Redesigning a three-helix minibinder against flavodoxin

The surface in question is one face of a bacterial flavodoxin, a small protein that carries electrons using a bound flavin. The binder covers a helix of the target and the loops beside it, where greasy side chains lie next to exposed backbone.

Target, flavodoxin: MKLSIVYHSESGNTEKAAEIIVNAIEQMDGIEVKAMNINNIDENFINESEAVIFGSPTYCGTCSWQMKKFLDTSGTLKLDGKLGGVVITENFIGGGADFAEITLMGCLLVRGMMVYSGGVKQVPTHFGAVLIKDGDEYQINKTKIFAQKFAKRALELFN
Starting binder, 78 residues: DKQQLAWMSQLTNQLRDVVRGNPGIPTEHLKQILQFLQEMDLYISKNMDDDDVEEMAAQVLEELQSAMEEIRAILEAR

Modelled complex:
């Protein structure tokens, strides 16, 4: 099974979050995982993926406009019916990551994706992972757990 | 702020269009859309009670409630 991570990163913070997710999922059998910046995507790999995680920094209280534009203009990507997940980065707690998750999650639902919610009370939001810049070991571990749960759910749904 | 409310209104209308345009939409997907609309309602109630945005927030809440009622009716008929 293929799993894509599609992210926008300017400062490298979201790229680091994507690397954490890739490393966590690469340890799992039966998954081929690839992380891609929105400026250099492998459309065939995304279309062959059963599950996609979208990653964005928090800019001005929401996801980046570049990620939003990517989702608005990427009608050729086959996202309908796939499992979708979200990872948001921010510089400090309360920087708008909750609204960024809402915005990005809404976009995935519009595209026809089934959205994975982690369901754990310790996740800052109901729908994904949030990683604060230079986050401590606890935040990194929560991101790894989210990644592994997302990938496990994808395997359960698509074998 | 007003930009966040505009985005929520846009997303609400887009999701309503998806539901109306896809009568065969899976029940699980409808439940996720309903839950998402409920989270946006909660976000507005919690974060957008300033006098400056009160009228716009009320309008977006009405749009959310209308969309949620439509989806609930579909779910009850299934």
């Amino acid at each position: 099974m293929k799993l894509s991570i599609v992210y926008h990163s300017e400062s490298g913070n979201t790229e680091k979050a994507a690397e954490i997710i890739v490393n966590a999922i690469e340890q799992m059998d039966g998954i081929e995982v690839k992380a891609m910046n929105i400026n250099n995507i492998d459309e065939n790999f995304i279309n062959e993926s059963e599950a996609v995680i979208f990653g964005s920094p928090t800019y001005c209280g929401t996801c980046s406009w570049q990620m939003k534009k990517f989702l608005d203009t990427s009608g050729t990507l086959k996202l309908d019916g796939k499992l979708g997940g979200v990872v948001i980065t921010e510089n400090f707690i309360g920087g708008g990551a909750d609204f960024a998750e809402i915005t990005l999650m809404g976009c995935l639902l519009v595209r026809g994706m089934m959205v994975y919610s982690g369901g754990v009370k310790q996740v800052p939001t109901h729908f994904g992972a949030v990683l604060i810049k230079d986050g401590d070991e606890y935040q990194i571990n929560k991101t790894k757990i989210f990644a592994q749960k997302f990938a496990k759910r994808a395997l359960e749904l698509f074998n | 702020d007003k930009q966040q409310l505009a985005w929520m209104s846009q997303l609400t209308n887009q999701l309503r269009d998806v539901v109306r345009g896809n009568p065969g939409i899976p029940t699980e997907h409808l439940k996720q859309i309903l839950q998402f609309l409920q989270e946006m309602d909660l976000y507005i109630s919690k974060n957008m009670d300033d006098d400056d945005v009160e009228e716009m927030a009320a309008q977006v809440l009405e749009e959310l409630q209308s969309a949620m009622e439509e989806i609930r009716a579909i779910l009850e008929a299934r």

On the target, F99, I102, M105, G106, L109 and V110 form a mostly hydrophobic strip along the helix, and G112, M114 and V115 follow in a loop. The binder's first two helices lie against this surface, while its third makes no listed contact. All structures here are computed, and with no laboratory measurement behind them, each mutation's effect is judged by the interface score of a structure prediction model.

1. Problem: What happens when four contact positions change together, as Q14E/I33L/F36L/Y43I? In the starting design, binder Q14 (helix 1) packs against target V110. On helix 2, I33 only grazes L109, F36 fills a pocket of I102, M105, G106 and L109, and Y43 lies on F99 and I102. Solution: The mutant is inferior by the score, so the starting design stays the best design so far. The model no longer places the binder with confidence, so no new contacts can be read. Two aromatic side chains are lost at once, which may weaken the hydrophobic packing, but no single mutation can be blamed.

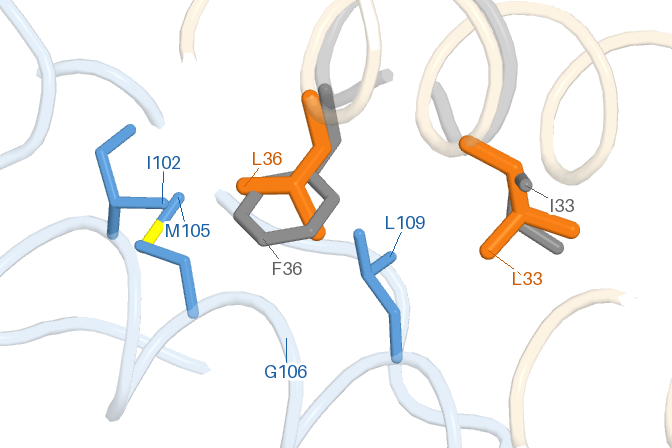
Close-up of F36L and I33L, with the old side chains gray, the new ones orange and target residues I102, M105, G106 and L109 blue. Here and below, any dashes link polar atoms that lie close in one sampled model; the text follows the consensus of the predictions, so the two can differ.

2. Problem: Does the length of the acid at position 28 matter? E28, on binder helix 2, packs against target M114, and E28D shortens it while keeping its charge. Solution: The mutant is level with the best design so far, which is kept. D28 makes only slight contact with M114. Since the charge is unchanged, the lost reach probably costs little here.

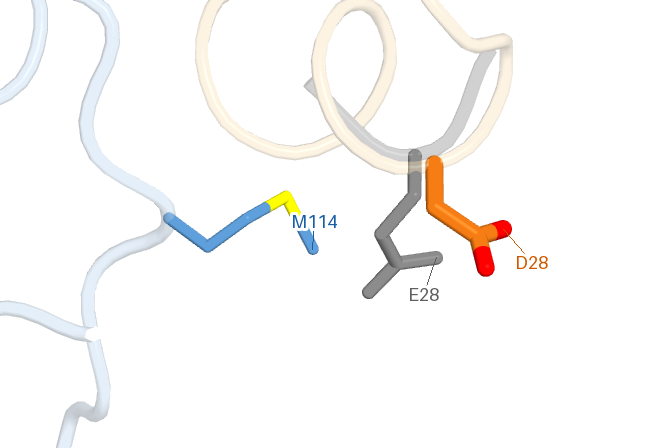
Close-up of E28D beside target residue M114.

3. Problem: Can an amide replace the histidine next door? H29, on binder helix 2, packs on target G112 and M114, and the mutation is H29Q. Solution: The mutant is superior by the score and becomes the best design so far. The Q29 side chain hydrogen-bonds to the backbone of G112. Elsewhere, F36 now reaches F127, while Q4 loses its hydrogen bond to the backbone of G61. A likely reason for the gain is that a neutral, polar side chain suits exposed loop backbone.

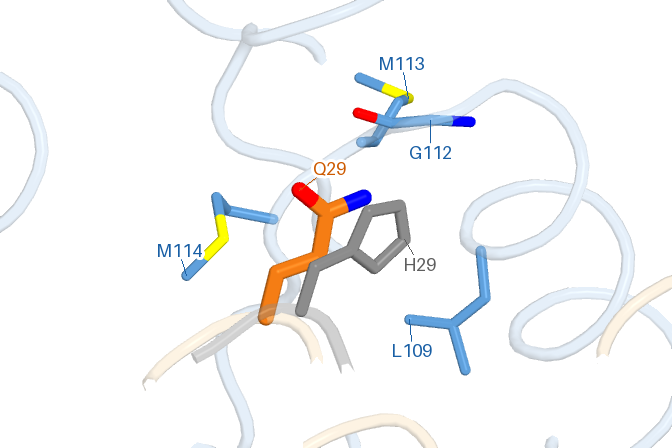
Close-up of H29Q with target residues L109, G112, M113 and M114.

4. Problem: What does a large aromatic do at position 39? E39, on binder helix 2, packs on target P124 and F127, and E39W replaces its acid with an indole. Solution: The mutant is far inferior by the score, and the design carrying Q29 stays in place. No trustworthy placement remains from which to read W39's contacts. The bulk of tryptophan may not fit this version of the interface, though that is only an inference.

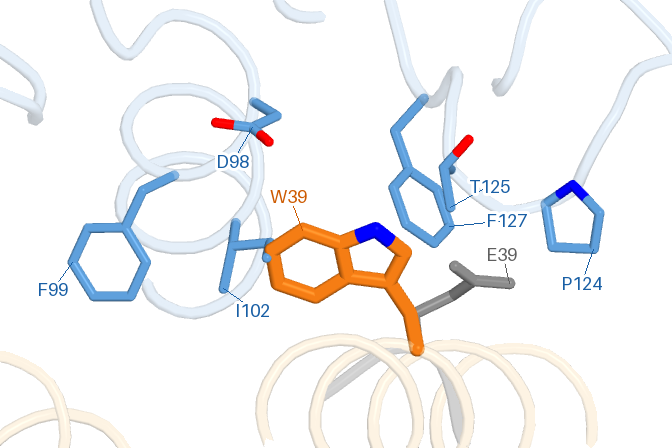
Close-up of E39W, the mutant laid onto the earlier design's pose, with target residues D98, F99, I102, P124, T125 and F127.

5. Problem: Is position 32 mainly a greasy contact or a polar one? Q32, on binder helix 2, packs on target M114 and V115, and its side chain hydrogen-bonds to the backbone of V115. Q32L keeps a similar size but removes the amide. Solution: The mutant is far inferior by the score and is set aside. The binder's placement becomes uncertain. Leucine's side chain cannot hydrogen-bond, so the loss of that link to V115 is a plausible cause.

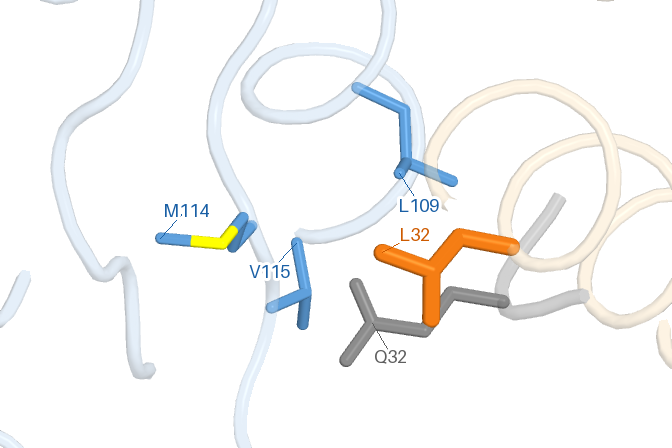
Close-up of Q32L with target residues L109, M114 and V115.

6. Problem: Can a small polar side chain stand in for F36? This helix 2 phenylalanine packs on target I102, M105, G106, L109 and F127, and the mutation is F36N. Solution: The mutant is far inferior by the score, so F36 stays. The predicted pose is again too uncertain to give contacts. Asparagine is smaller and polar, which probably suits this hydrophobic pocket poorly.

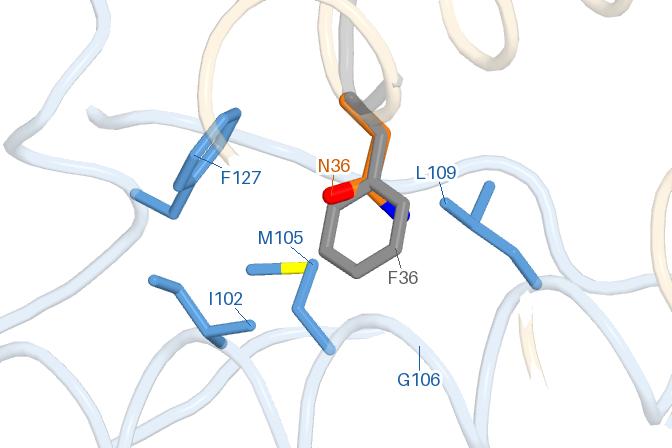
Close-up of F36N, the mutant laid onto the earlier design's pose, with target residues I102, M105, G106, L109 and F127.

7. Problem: Does L42 matter, given that it has no steady contact with the target? L42S puts a small polar residue at this helix 2 position. Solution: The mutant scores much as the best design so far does, and it is not carried forward. S42 has no steady contact either, which fits the lack of change.

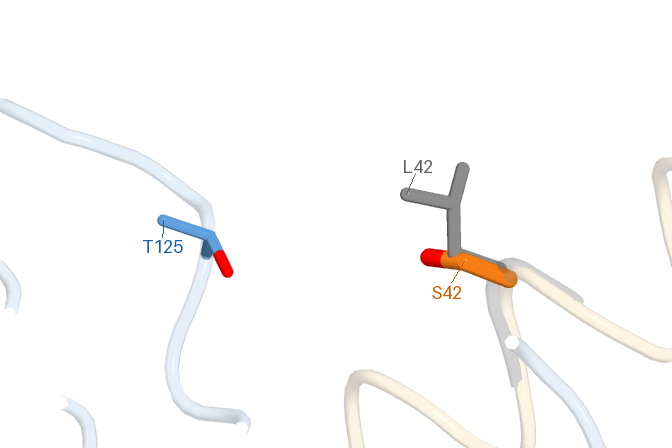
Close-up of L42S with target residue T125.

8. Problem: If Q32 becomes an acid of nearly the same shape, is its role preserved? The glutamine still packs on target M114 and V115 and hydrogen-bonds to the V115 backbone, and the mutation is Q32E. Solution: The mutant is far inferior by the score, and Q32 is retained. No confident placement survives. Size hardly changes but charge does, so a neutral amide appears to be what this spot favors.

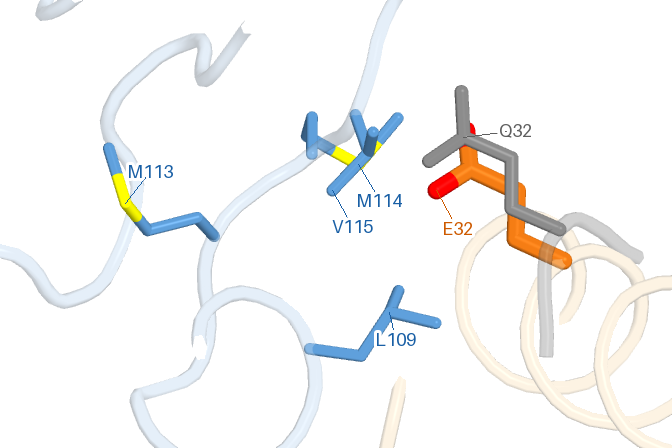
Close-up of Q32E with target residues L109, M113, M114 and V115.

9. Problem: How does a greasier set, L15M/Q29W/Q32L/L42T, compare? On binder helix 1, L15 packs on target L109 and V110. On helix 2, Q29 hydrogen-bonds to the G112 backbone, Q32 packs on M114 and V115 and bonds to the V115 backbone, and L42 has no steady contact. Solution: The mutant is far inferior by the score and goes no further. Its contacts cannot be read with confidence. Q32L has already done badly alone and may contribute, but the shares of the other three stay unknown.

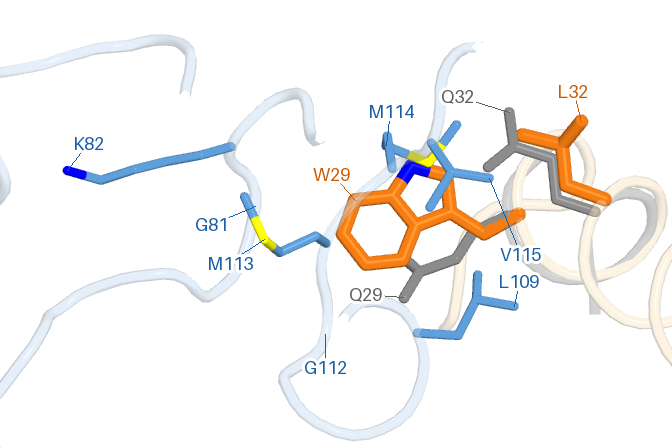
Close-up of Q32L and Q29W, the mutant laid onto the earlier design's pose, with target residues G81, K82, L109, G112, M113, M114 and V115.

10. Problem: Does position 7 need its tryptophan? W7, on binder helix 1, packs on target F99, and W7T puts a much smaller side chain there. Solution: The mutant is superior by the score and becomes the best design so far, now with T7 and Q29. T7 still packs on F99. Q4 regains its hydrogen bond to the G61 backbone, while F36 lets go of F127. Perhaps the smaller residue eases crowding near F99.

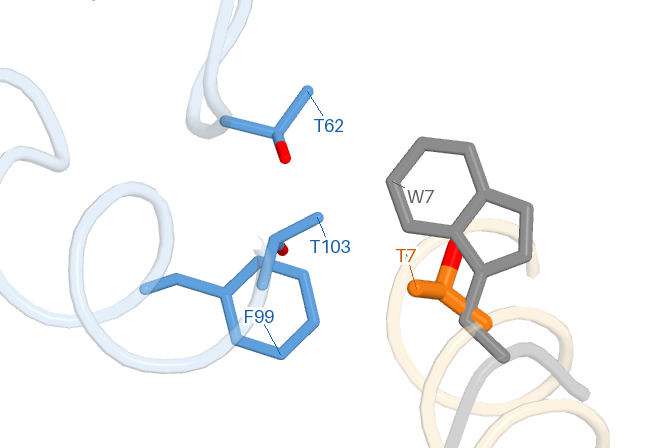
Close-up of W7T with target residues T62, F99 and T103.

11. Problem: Can a mutation away from the target still matter? L64, on binder helix 3, has no steady target contact, and L64M exchanges one hydrophobic residue for another. Solution: The mutant is far inferior by the score, so L64 stays. M64 touches nothing on the target either. M40 gains F99, while T7 loses F99 and Y43 loses I102. These small shifts do not explain so large a drop.

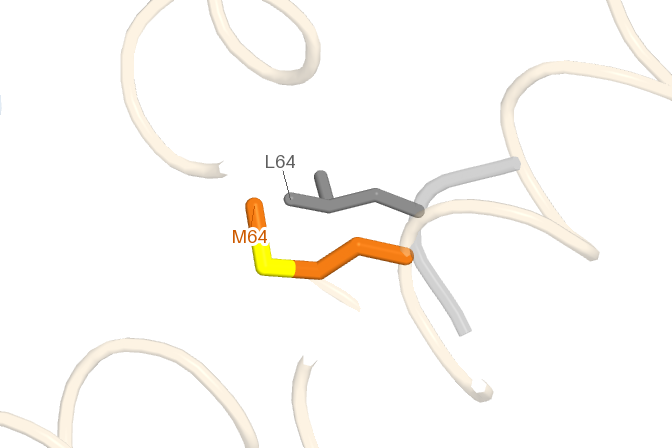
Close-up of L64M, where no target residue is close enough to be drawn.

12. Problem: What if the charge at position 28 is reversed? E28 packs on target M114 from binder helix 2, and the mutation is E28K. Solution: The mutant is far inferior by the score and is dropped. K28 has no steady contact, and the whole predicted pose shifts. Since the shorter acid D28 was tolerated, the change of charge is a reasonable suspect.

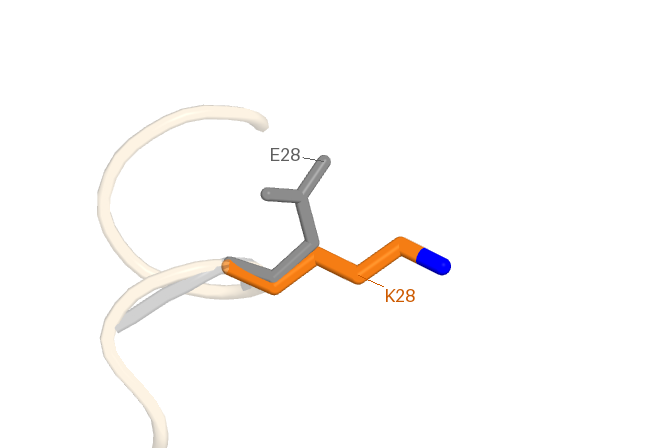
Close-up of E28K, the old binder laid onto the new pose, where no target residue is close enough to be drawn.

13. Problem: Is A6, on binder helix 1 but without steady target contact, free to change? A6Q gives it a longer, polar side chain. Solution: The mutant is on a par with the best design so far, which remains unchanged. Q6 gains no steady contact, consistent with a position outside the interface.

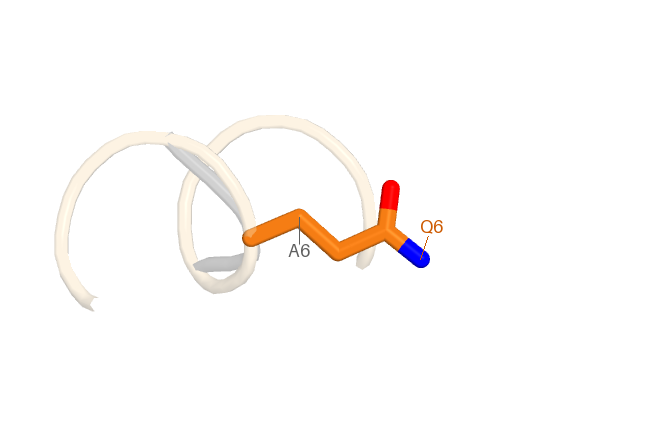
Close-up of A6Q, where no target residue is close enough to be drawn.

14. Problem: How does tryptophan at position 39 fare in a new setting, as Q4K/N13Q/E39W/E63Q? Binder Q4 packs on target F99 and hydrogen-bonds to the G61 backbone, and E39 packs on F127 and hydrogen-bonds to H126. N13 (helix 1) and E63 (helix 3) have no steady contact. Solution: The mutant is superior by the score and becomes the best design so far, with all four mutations carried forward. K4 keeps F99 but loses the bond to G61, and W39 packs on E101, I102, M105, P124 and F127. The broad aromatic contact may help, yet the four changes are not separated.

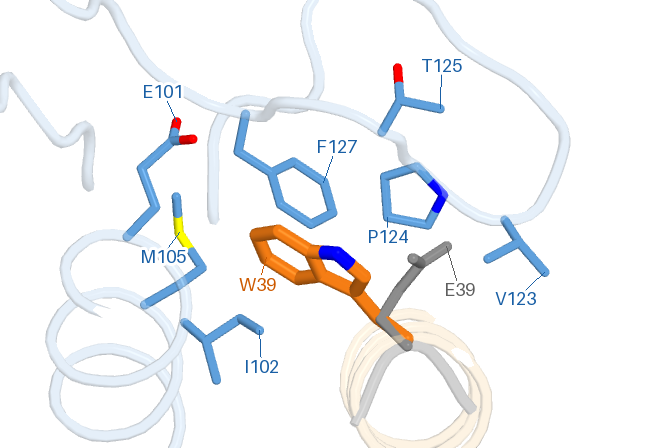
Close-up of E39W with target residues E101, I102, M105, V123, P124, T125 and F127.

15. Problem: Does M56, on binder helix 3 and without steady target contact, tolerate a polar residue? The mutation is M56Q. Solution: The mutant is neither better nor worse to any real degree, and M56 is kept. Q56 also stays clear of the target, so little change is unsurprising.

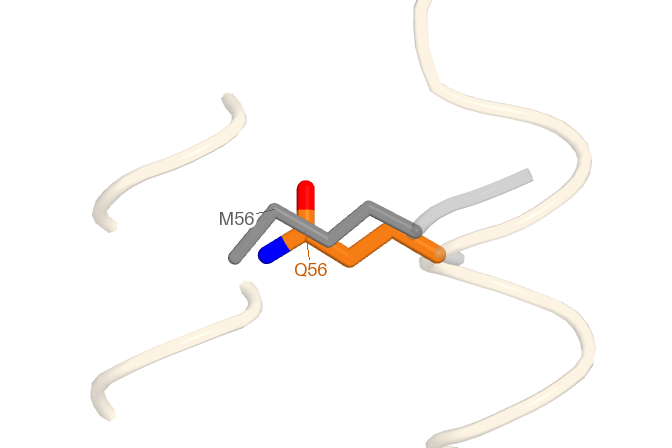
Close-up of M56Q, where no target residue is close enough to be drawn.

16. Problem: What follows from K4S/L15Q/Q29E/Q32V? K4 packs on target F99, and L15 on L109 and V110. Q29 packs on M114 and hydrogen-bonds to the G112 backbone, while Q32 packs on M114 and V115 and bonds to the V115 backbone. Solution: The mutant is far inferior by the score, and the best design so far holds. The predicted placement is not reliable enough to show new contacts. Valine cannot replace the Q32 hydrogen bond, which may contribute, but the set does not isolate any one cause.

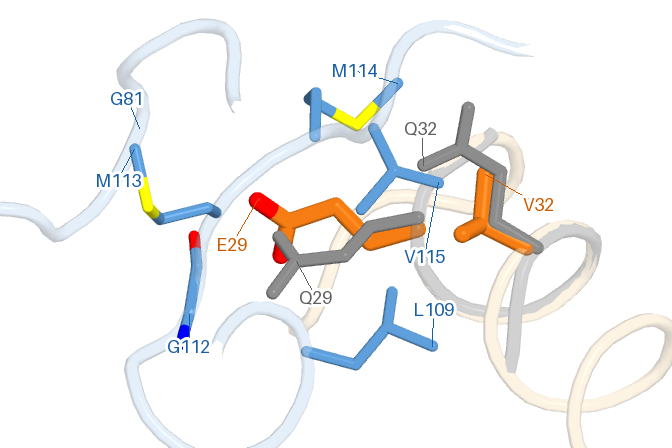
Close-up of Q32V and Q29E, the mutant laid onto the earlier design's pose, with target residues G81, L109, G112, M113, M114 and V115.

17. Problem: Does adding a negative charge on helix 3 matter? Q65 has no steady target contact, and the mutation is Q65E. Solution: The mutant is inferior by the score and is not adopted. E65 makes no steady contact, though L42 now packs on P124. Nothing in these contacts accounts for the drop.

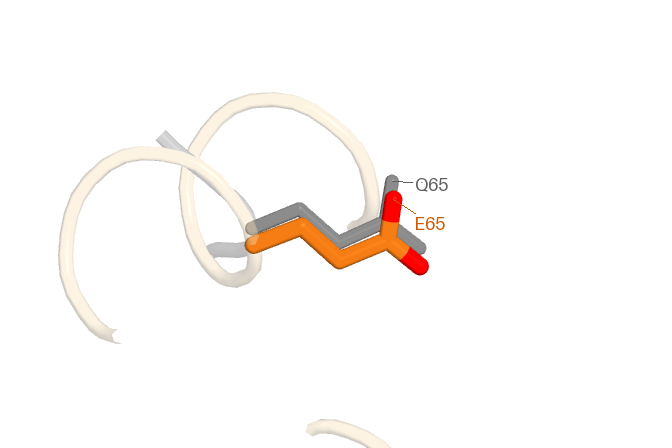
Close-up of Q65E, where no target residue is close enough to be drawn.

The overall best is therefore the design carrying Q4K/W7T/N13Q/H29Q/E39W/E63Q, which is far superior to the start by the score, with a confidently predicted interface.

Final binder: DKQKLATMSQLTQQLRDVVRGNPGIPTEQLKQILQFLQWMDLYISKNMDDDDVEEMAAQVLEQLQSAMEEIRAILEAR

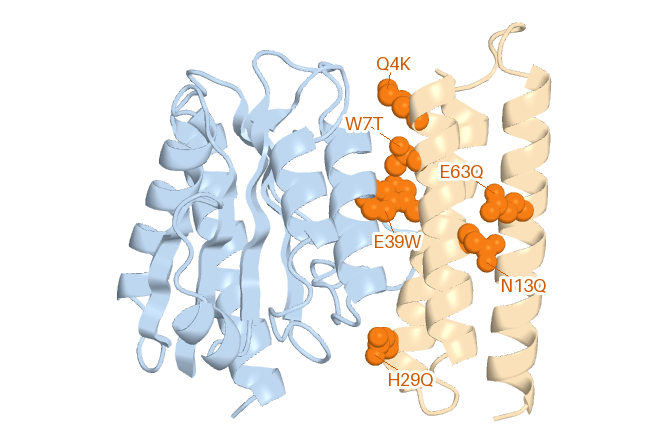
The whole final complex, target pale blue and binder pale orange, with the side chains that differ from the start as orange spheres.

What does this target want from a binder? The predictions favor a large aromatic at position 36, set against I102, M105, G106 and L109: asparagine fails there alone, and leucine fails within a group. Position 32 needs a neutral amide that packs on M114 and V115 and bonds to the V115 backbone. Leucine and glutamate each fail there alone, and valine only as part of a set. At position 29, glutamine beats histidine and bonds to the G112 backbone, while tryptophan and glutamate appear only in losing groups.

Position 28 accepts either acid but not lysine. At position 7, threonine outscores tryptophan beside F99. Tryptophan at 39 fails alone in an earlier design and succeeds later alongside other mutations, so its value seems to depend on context. L15 lies on L109 and V110, and both groups that replace it fail, which hints at a hydrophobic need without proving it.

What is best avoided is a charge or a purely greasy side chain at position 32, and a small polar one at 36. Positions without target contact also deserve care: changes at 6, 42 and 56 alone make little difference, but L64M and Q65E both lower the score for reasons the contacts do not show.